# Redesigning a minibinder, replacement by replacement

The target is Large polyvalent protein-associated domain-containing protein.

Target sequence: MMYKTYKDKIKKIFDKTEKVKCPAFDNEEINFNAKGINHLLFKGDRSQRDSKRIETNIRLLPSAIYLLQNATFWQEESTYEKGERIYKYWAFEAVVKDRRIKVIVRQVGNSKKHFWSVIPAWRRDKFGILNAKSRNLEEWES

Starting binder: MMTFEDVERNPELRALAEYGAELARGGKPVRVPVEFVDDEGNEHDLTLFFYDGELPRIRSHVRAAQ

The predicted pose of the binder on its target:
Amino acid sequence: MMYKTYKDKIKKIFDKTEKVKCPAFDNEEINFNAKGINHLLFKGDRSQRDSKRIETNIRLLPSAIYLLQNATFWQEESTYEKGERIYKYWAFEAVVKDRRIKVIVRQVGNSKKHFWSVIPAWRRDKFGILNAKSRNLEEWES
Amino acid sequence: MMTFEDVERNPELRALAEYGAELARGGKPVRVPVEFVDDEGNEHDLTLFFYDGELPRIRSHVRAAQ
């Protein structure tokens, strides 16, 4: 499969979306820009991701957008400092259309937040047992 | 980024998380703070948050080694 075709599919969705307001960030806007596109296509070492992984993540993009538009809280928050560079990450997990997904939002320094990643997520840790009732985003909003 | 997958893979962190999750079933929110240095020398300040009937949360701050 051609990675140019994947980039075109992602860019079509990103250009249509541009930004989303996220309730968890007090309706602050999250940008859908080139940083997210590149991260969907390439690993951290700049190598291309497996095509089946890319295809799956493209299919999840509409659900990721829906999640970010409706999520009221994140589950994971990380700050990474190296020298003067500060990177912040927020991960949201929810069940959308019967699929558990994880969506990651990133901020570099004081710039605007941007979409970083969407992946399928599997319920596999014991720590979710306390919250096993979380099934889809509509229930999270309640 | 430190995730609950990373916590699950580390037996010591997993044990702390399981204990914190069990305590939270008593109805009060539970915080489990952990500090450590990883094999690469990065400093980690990790806090796990457990709730009764809600998804747990994690906050981490990583300061890279020199």

Every structure and every effect on binding described here is a computer prediction, not a measurement.

## Design 1: E5W/I58K

In the binder, Glu5 of helix 1 forms a salt bridge with target Arg124. Ile58 of strand 3 pairs its backbone with target Gln75 and Glu77 and touches Glu76. What do tryptophan and lysine do in their places?

Result: The pair is predicted to impair binding, and no reliable bound arrangement emerges. The lost salt bridge or a less stable strand could be responsible. The starting design stays.

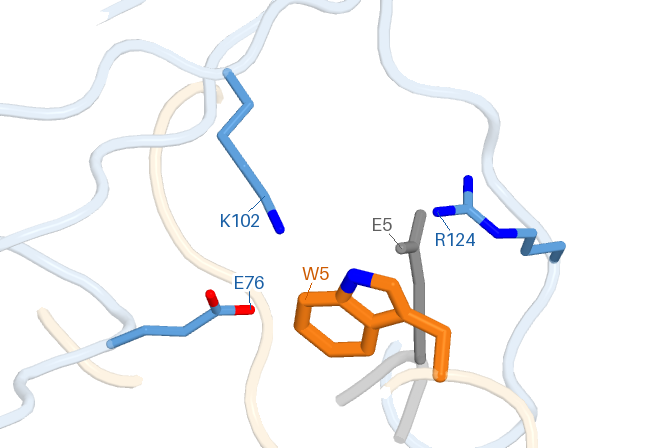
E5W on the earlier pose, with the old side chain gray, the new one orange, and target Glu76, Lys102 and Arg124 blue. Throughout, dashed lines are the polar contacts of just the one model drawn; only those that persist from model to model count as bonds in the text.

## Design 2: F49L/P56W

Binder Phe49, in strand 2, has no steady target contact, while Pro56, in strand 3, rests against target Phe127. How do leucine and tryptophan compare?

Result: This design is expected to be a far stronger binder and becomes the best design so far. The binder shifts, Trp56 meets target Phe73, and binder Phe4 gains contact with target Gln75, Glu76 and Arg123. Leu49 has no steady partner. Aromatic packing and removing proline from a strand are plausible reasons, though neither replacement is tested alone.

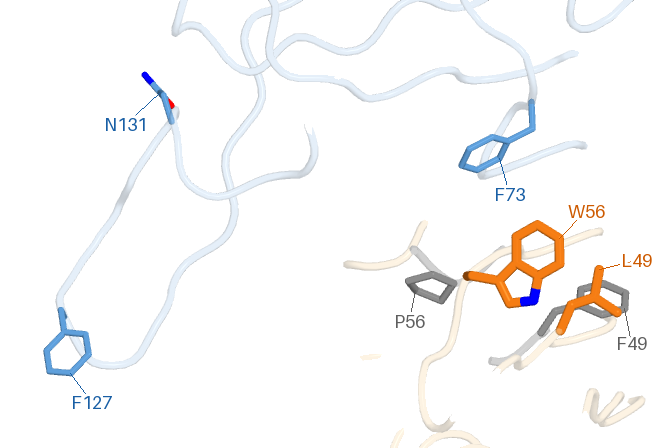
F49L/P56W with target Phe73, Phe127 and Asn131.

## Design 3: E54L/R63E

On binder strand 3, Glu54 makes no lasting target contact and Arg63 lies against target Glu81. What follows when the first becomes leucine and the second glutamate?

Result: The replacements are computed to be highly unfavorable and are dropped. The binder's placement becomes uncertain, perhaps because its new Glu63 repels target Glu81.

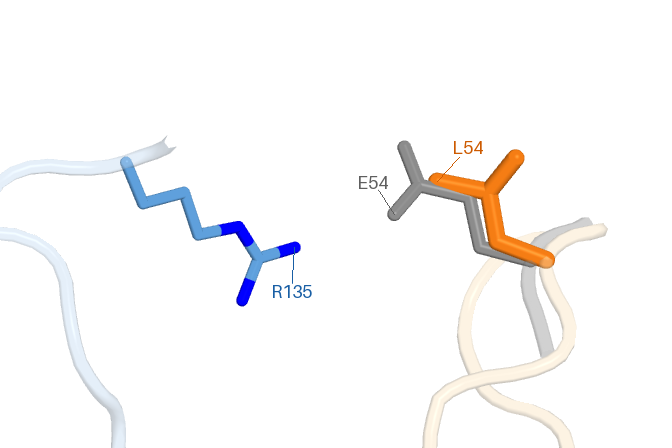
E54L on the earlier pose, with target Arg135.

## Design 4: S60K/V62Y

Binder Ser60 and Val62 pair strand 3 with the target backbone at Glu77, Thr79 and Glu81. The serine also hydrogen-bonds to target Ser78, and the valine touches target Tyr80. Do lysine and tyrosine suit these sites?

Result: The design is predicted to bind far worse, with no convincing fit, and is set aside. Either larger side chain might crowd the paired strands.

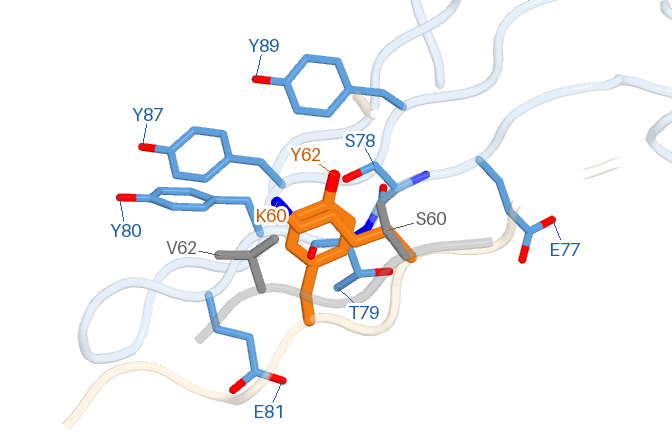
S60K/V62Y on the earlier pose, with target Glu77 through Glu81, Tyr87 and Tyr89.

## Design 5: V62F

Binder Val62 still sits against target Tyr80. What happens when phenylalanine replaces it, with nothing else changed?

Result: This is predicted to impair binding severely, leaving no dependable pose, so valine stays. Both aromatic replacements fare poorly here, suggesting that the site prefers a compact side chain.

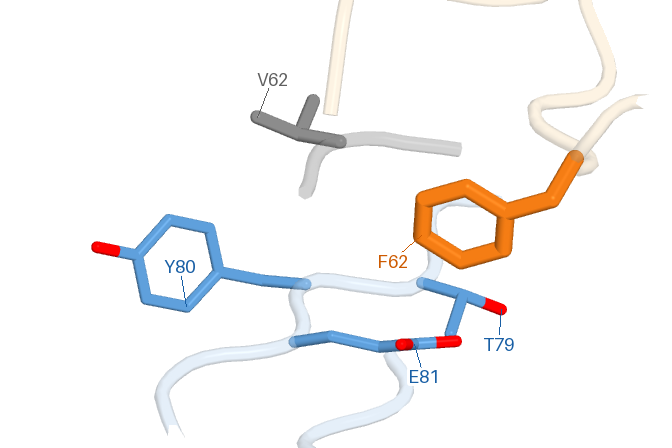
V62F on the earlier pose, with target Thr79, Tyr80 and Glu81.

## Design 6: T3H

Thr3, in the binder's opening loop, touches target Glu76. What difference does histidine make?

Result: The replacement is computed to be favorable and is carried forward. His3 keeps that contact and hydrogen-bonds to target Glu76 and Lys102. Its ring can both donate and accept a hydrogen bond, which probably suits this acid and base pair. Binder Met1 also gains contact with target Glu76 and Glu77, and binder Glu8 forms a salt bridge with target Arg123.

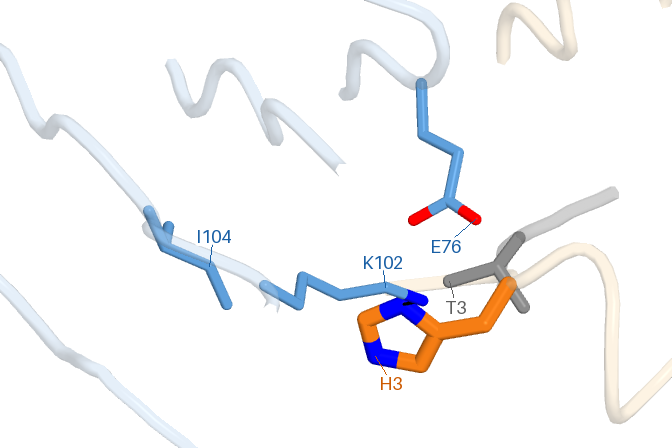
T3H with target Glu76, Lys102 and Ile104.

## Design 7: W56V/R59Q

Binder Trp56 now contacts target Phe73, Leu137 and Trp140, while binder Arg59, also in strand 3, forms salt bridges with target Glu77 and Glu141. How do valine and glutamine fare?

Result: Predicted binding is about the same, and the best design so far is retained. Val56 still touches target Phe73, and Gln59 hydrogen-bonds to target Glu77. These contacts may suffice without the large ring and the charge.

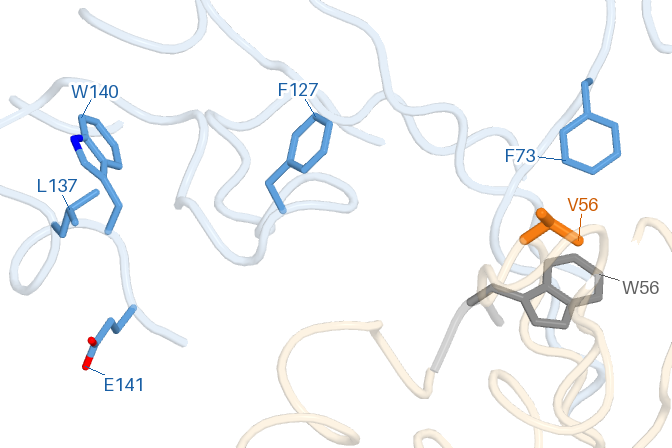
W56V with target Phe73, Phe127, Leu137, Trp140 and Glu141.

## Design 8: H3S/L49Y

Binder His3 bridges target Glu76 and Lys102, and binder Leu49 now leans on target Trp140. What comes of replacing them with serine and tyrosine?

Result: A much weaker binder is expected, so neither is kept. The binder moves, its Ser3 only grazes the histidine's partners, and its Tyr49 has no steady contact. Serine may be too short to form the bridge, though tyrosine could also contribute.

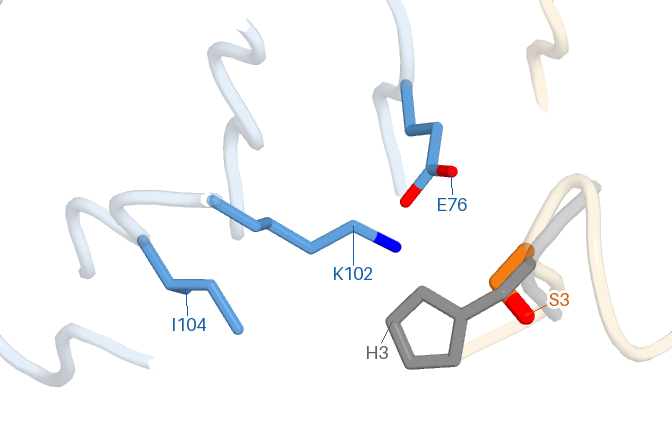
H3S with target Glu76, Lys102 and Ile104.

## Design 9: H3S/H61R

Serine again replaces the binder's bridging His3. Arginine replaces His61 of strand 3, which touches target Thr79 and hydrogen-bonds to Glu81. How does this combination behave?

Result: It is computed to be strongly unfavorable and is discarded, with no clear binding position. Both serine designs point to a role for binder His3, but neither isolates it.

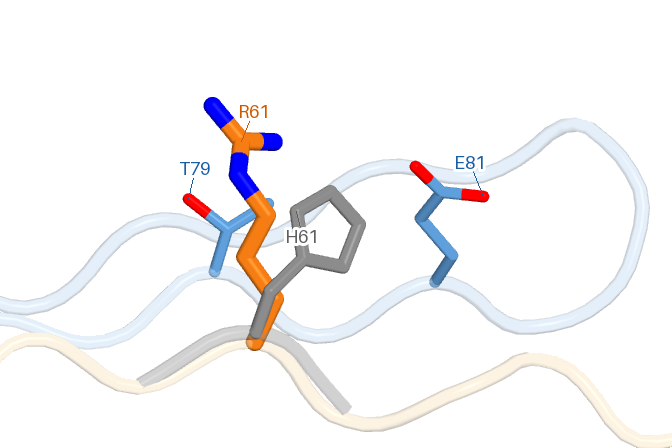
H61R on the earlier pose, with target Thr79 and Glu81.

## Design 10: I58V

Binder Ile58 makes backbone hydrogen bonds with target Gln75 and Glu77. Does trimming it to valine matter?

Result: The design is predicted to bind worse, and isoleucine stays. The backbone bonds survive, and binder Tyr51 and Trp56 even gain contact with target Trp140 and Arg135, respectively. The contacts do not explain the decline.

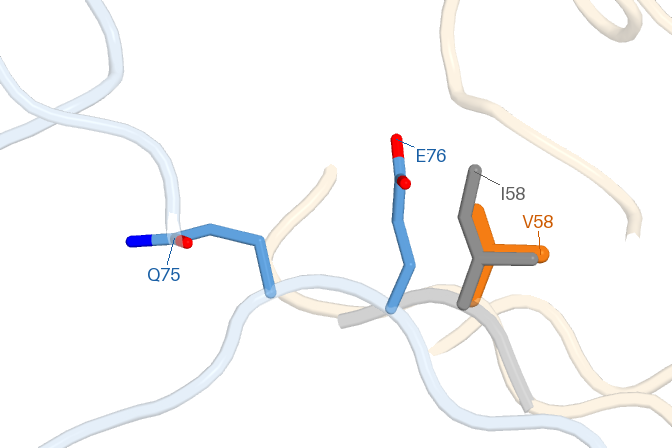
I58V with target Gln75 and Glu76.

## Design 11: F4I/R57Y

Phe4, in binder helix 1, nestles among target Gln75, Glu76, Arg123 and Phe127. Arg57, in binder strand 3, lies along target Phe73 to Gln75, hydrogen-bonds to the Trp74 backbone and forms a salt bridge with Glu141. What do isoleucine and tyrosine bring?

Result: Together they are predicted to impair binding greatly and are not adopted. No trustworthy pose remains, possibly because two well-connected side chains change at once.

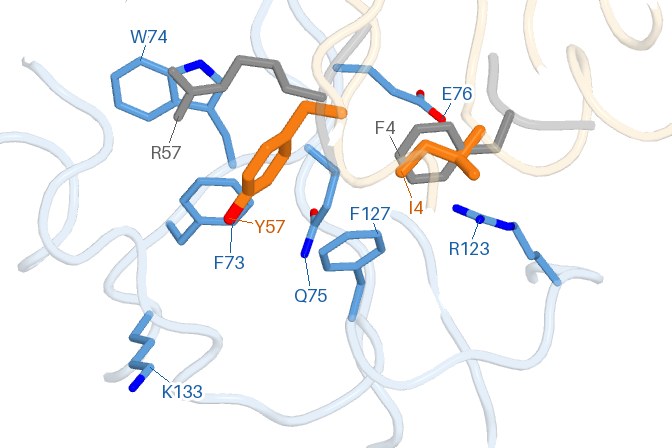
F4I/R57Y on the earlier pose, with target Phe73 through Glu76, Arg123 and Phe127.

## Design 12: L55W/R57Y

Binder Leu55, in strand 3, only brushes target Phe127. What if it becomes tryptophan while tyrosine again replaces binder Arg57 beside target Trp74?

Result: This is expected to be a far weaker binder and is left behind. In a shifted pose, Trp55 makes a backbone hydrogen bond to target Arg123, while Tyr57 scarcely reaches target Glu76 and Glu77. Losing the arginine's polar contacts is a plausible cause shared with design 11.

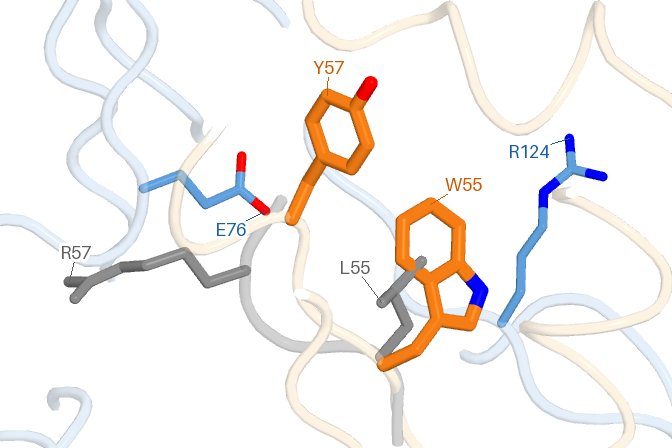
L55W/R57Y with target Glu76 and Arg124, the old binder laid onto the new pose.

## Design 13: L55E

Binder Leu55 has just that glancing contact with target Phe127. How does glutamate do there?

Result: The replacement is computed to be very unfavorable, with no settled pose, so leucine remains. Such a faint contact does not explain the effect. A negative charge might disturb the binder's own strand.

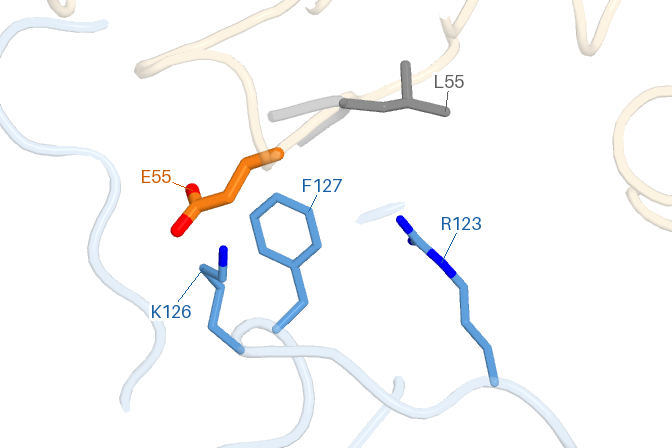
L55E on the earlier pose, with target Arg123, Lys126 and Phe127.

## Design 14: S60F

Binder Ser60 hydrogen-bonds to target Ser78 midway along the paired strands. What is the effect of phenylalanine?

Result: The design is predicted to bind much worse and cannot be placed reliably, so it is dropped. The ring probably lacks room, as lysine may have in design 4.

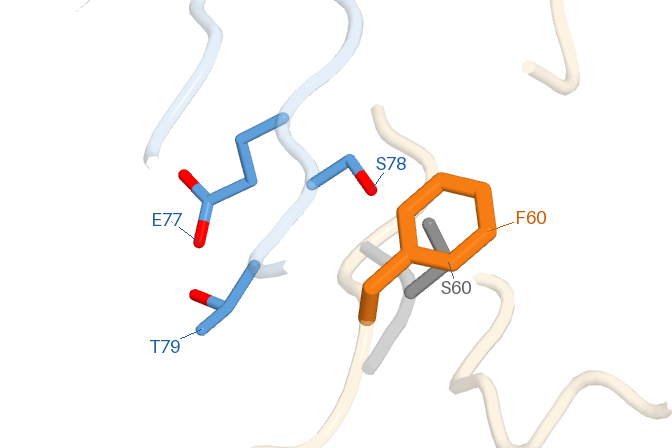
S60F on the earlier pose, with target Glu77, Ser78 and Thr79.

## Design 15: I58N

Binder Ile58 holds target Gln75 and Glu77 through its backbone. What changes with polar asparagine?

Result: Asparagine is predicted to impair binding sharply, leaving the pose unresolved, and isoleucine is kept. Asparagine's low preference for strands may contribute. Since strand-friendly valine also falls short, hydrophobic size may matter too.

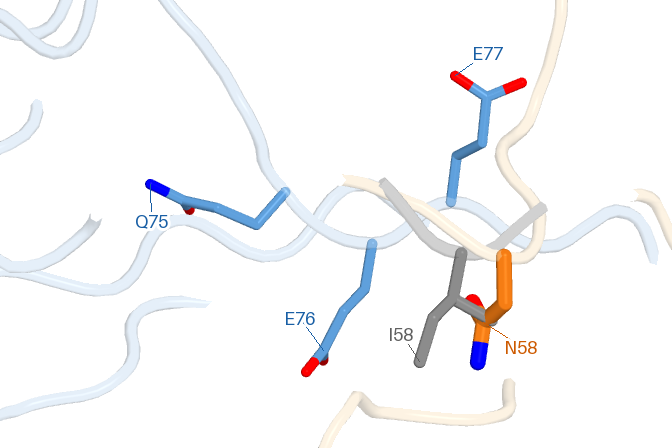
I58N on the earlier pose, with target Gln75, Glu76 and Glu77.

## Design 16: P29V/S60D

Pro29, in binder strand 1, touches target Trp140, and binder Ser60 hydrogen-bonds to target Ser78. Where do valine and aspartate take the design?

Result: The pair is predicted to improve binding and gives the new best design so far. Val29 keeps the contact with target Trp140, while Asp60 keeps the backbone pairing but loses the bond to target Ser78. Binder Met1 and Tyr51 gain contact with target Ile104 and Trp140, respectively, and binder Glu8 loses its salt bridge. Valine may make a more regular strand than proline, but the credit cannot be divided.

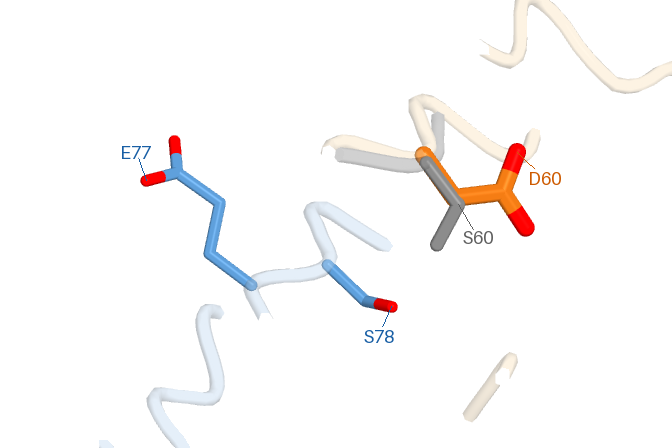
S60D with target Glu77 and Ser78.

## Design 17: L55M/D60F

Binder Leu55 now lacks a steady target contact, and binder Asp60 pairs with the backbone of target Glu77 and Thr79. How do methionine and phenylalanine compare?

Result: A far weaker binder is expected, with no credible pose, and neither replacement is kept. Design 14 suggests that phenylalanine alone could account for this.

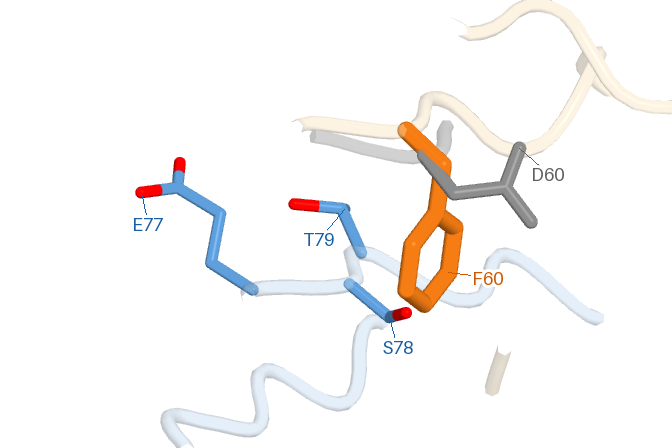
D60F on the earlier pose, with target Glu77, Ser78 and Thr79.

## The final design: T3H/P29V/F49L/P56W/S60D

Design 16 is the best overall and is predicted to bind far better than the starting binder.

Final sequence: MMHFEDVERNPELRALAEYGAELARGGKVVRVPVEFVDDEGNEHDLTLLFYDGELWRIRDHVRAAQ

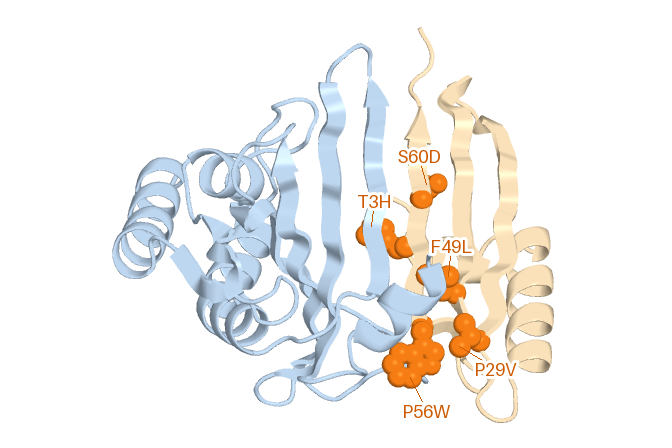
The final complex, with the target pale blue, the binder pale orange and the side chains that differ from the start as orange spheres.

## What this target wants from a binder

The predictions favor a binder strand whose positions 58, 60 and 62 pair with the target backbone from Gln75 to Glu81. Along that strand they prefer isoleucine at 58, a small polar residue such as aspartate or serine at 60, and compact valine at 62. Arg57, His61 and Arg63 seem worth keeping, although each is only ever replaced alongside another residue.

Around this core, they favor histidine at binder position 3 to bridge target Glu76 and Lys102, with binder Phe4 packed nearby. Tryptophan or valine at binder position 56 can cover target Phe73, and in the best design binder Val29 and Tyr51 rest against target Trp140.

The predictions argue against bulky side chains at binder positions 60 and 62, shorter or polar ones at 58, and glutamate at 55. With less certainty, they also disfavor serine at 3, tyrosine at 57 and glutamate at 63.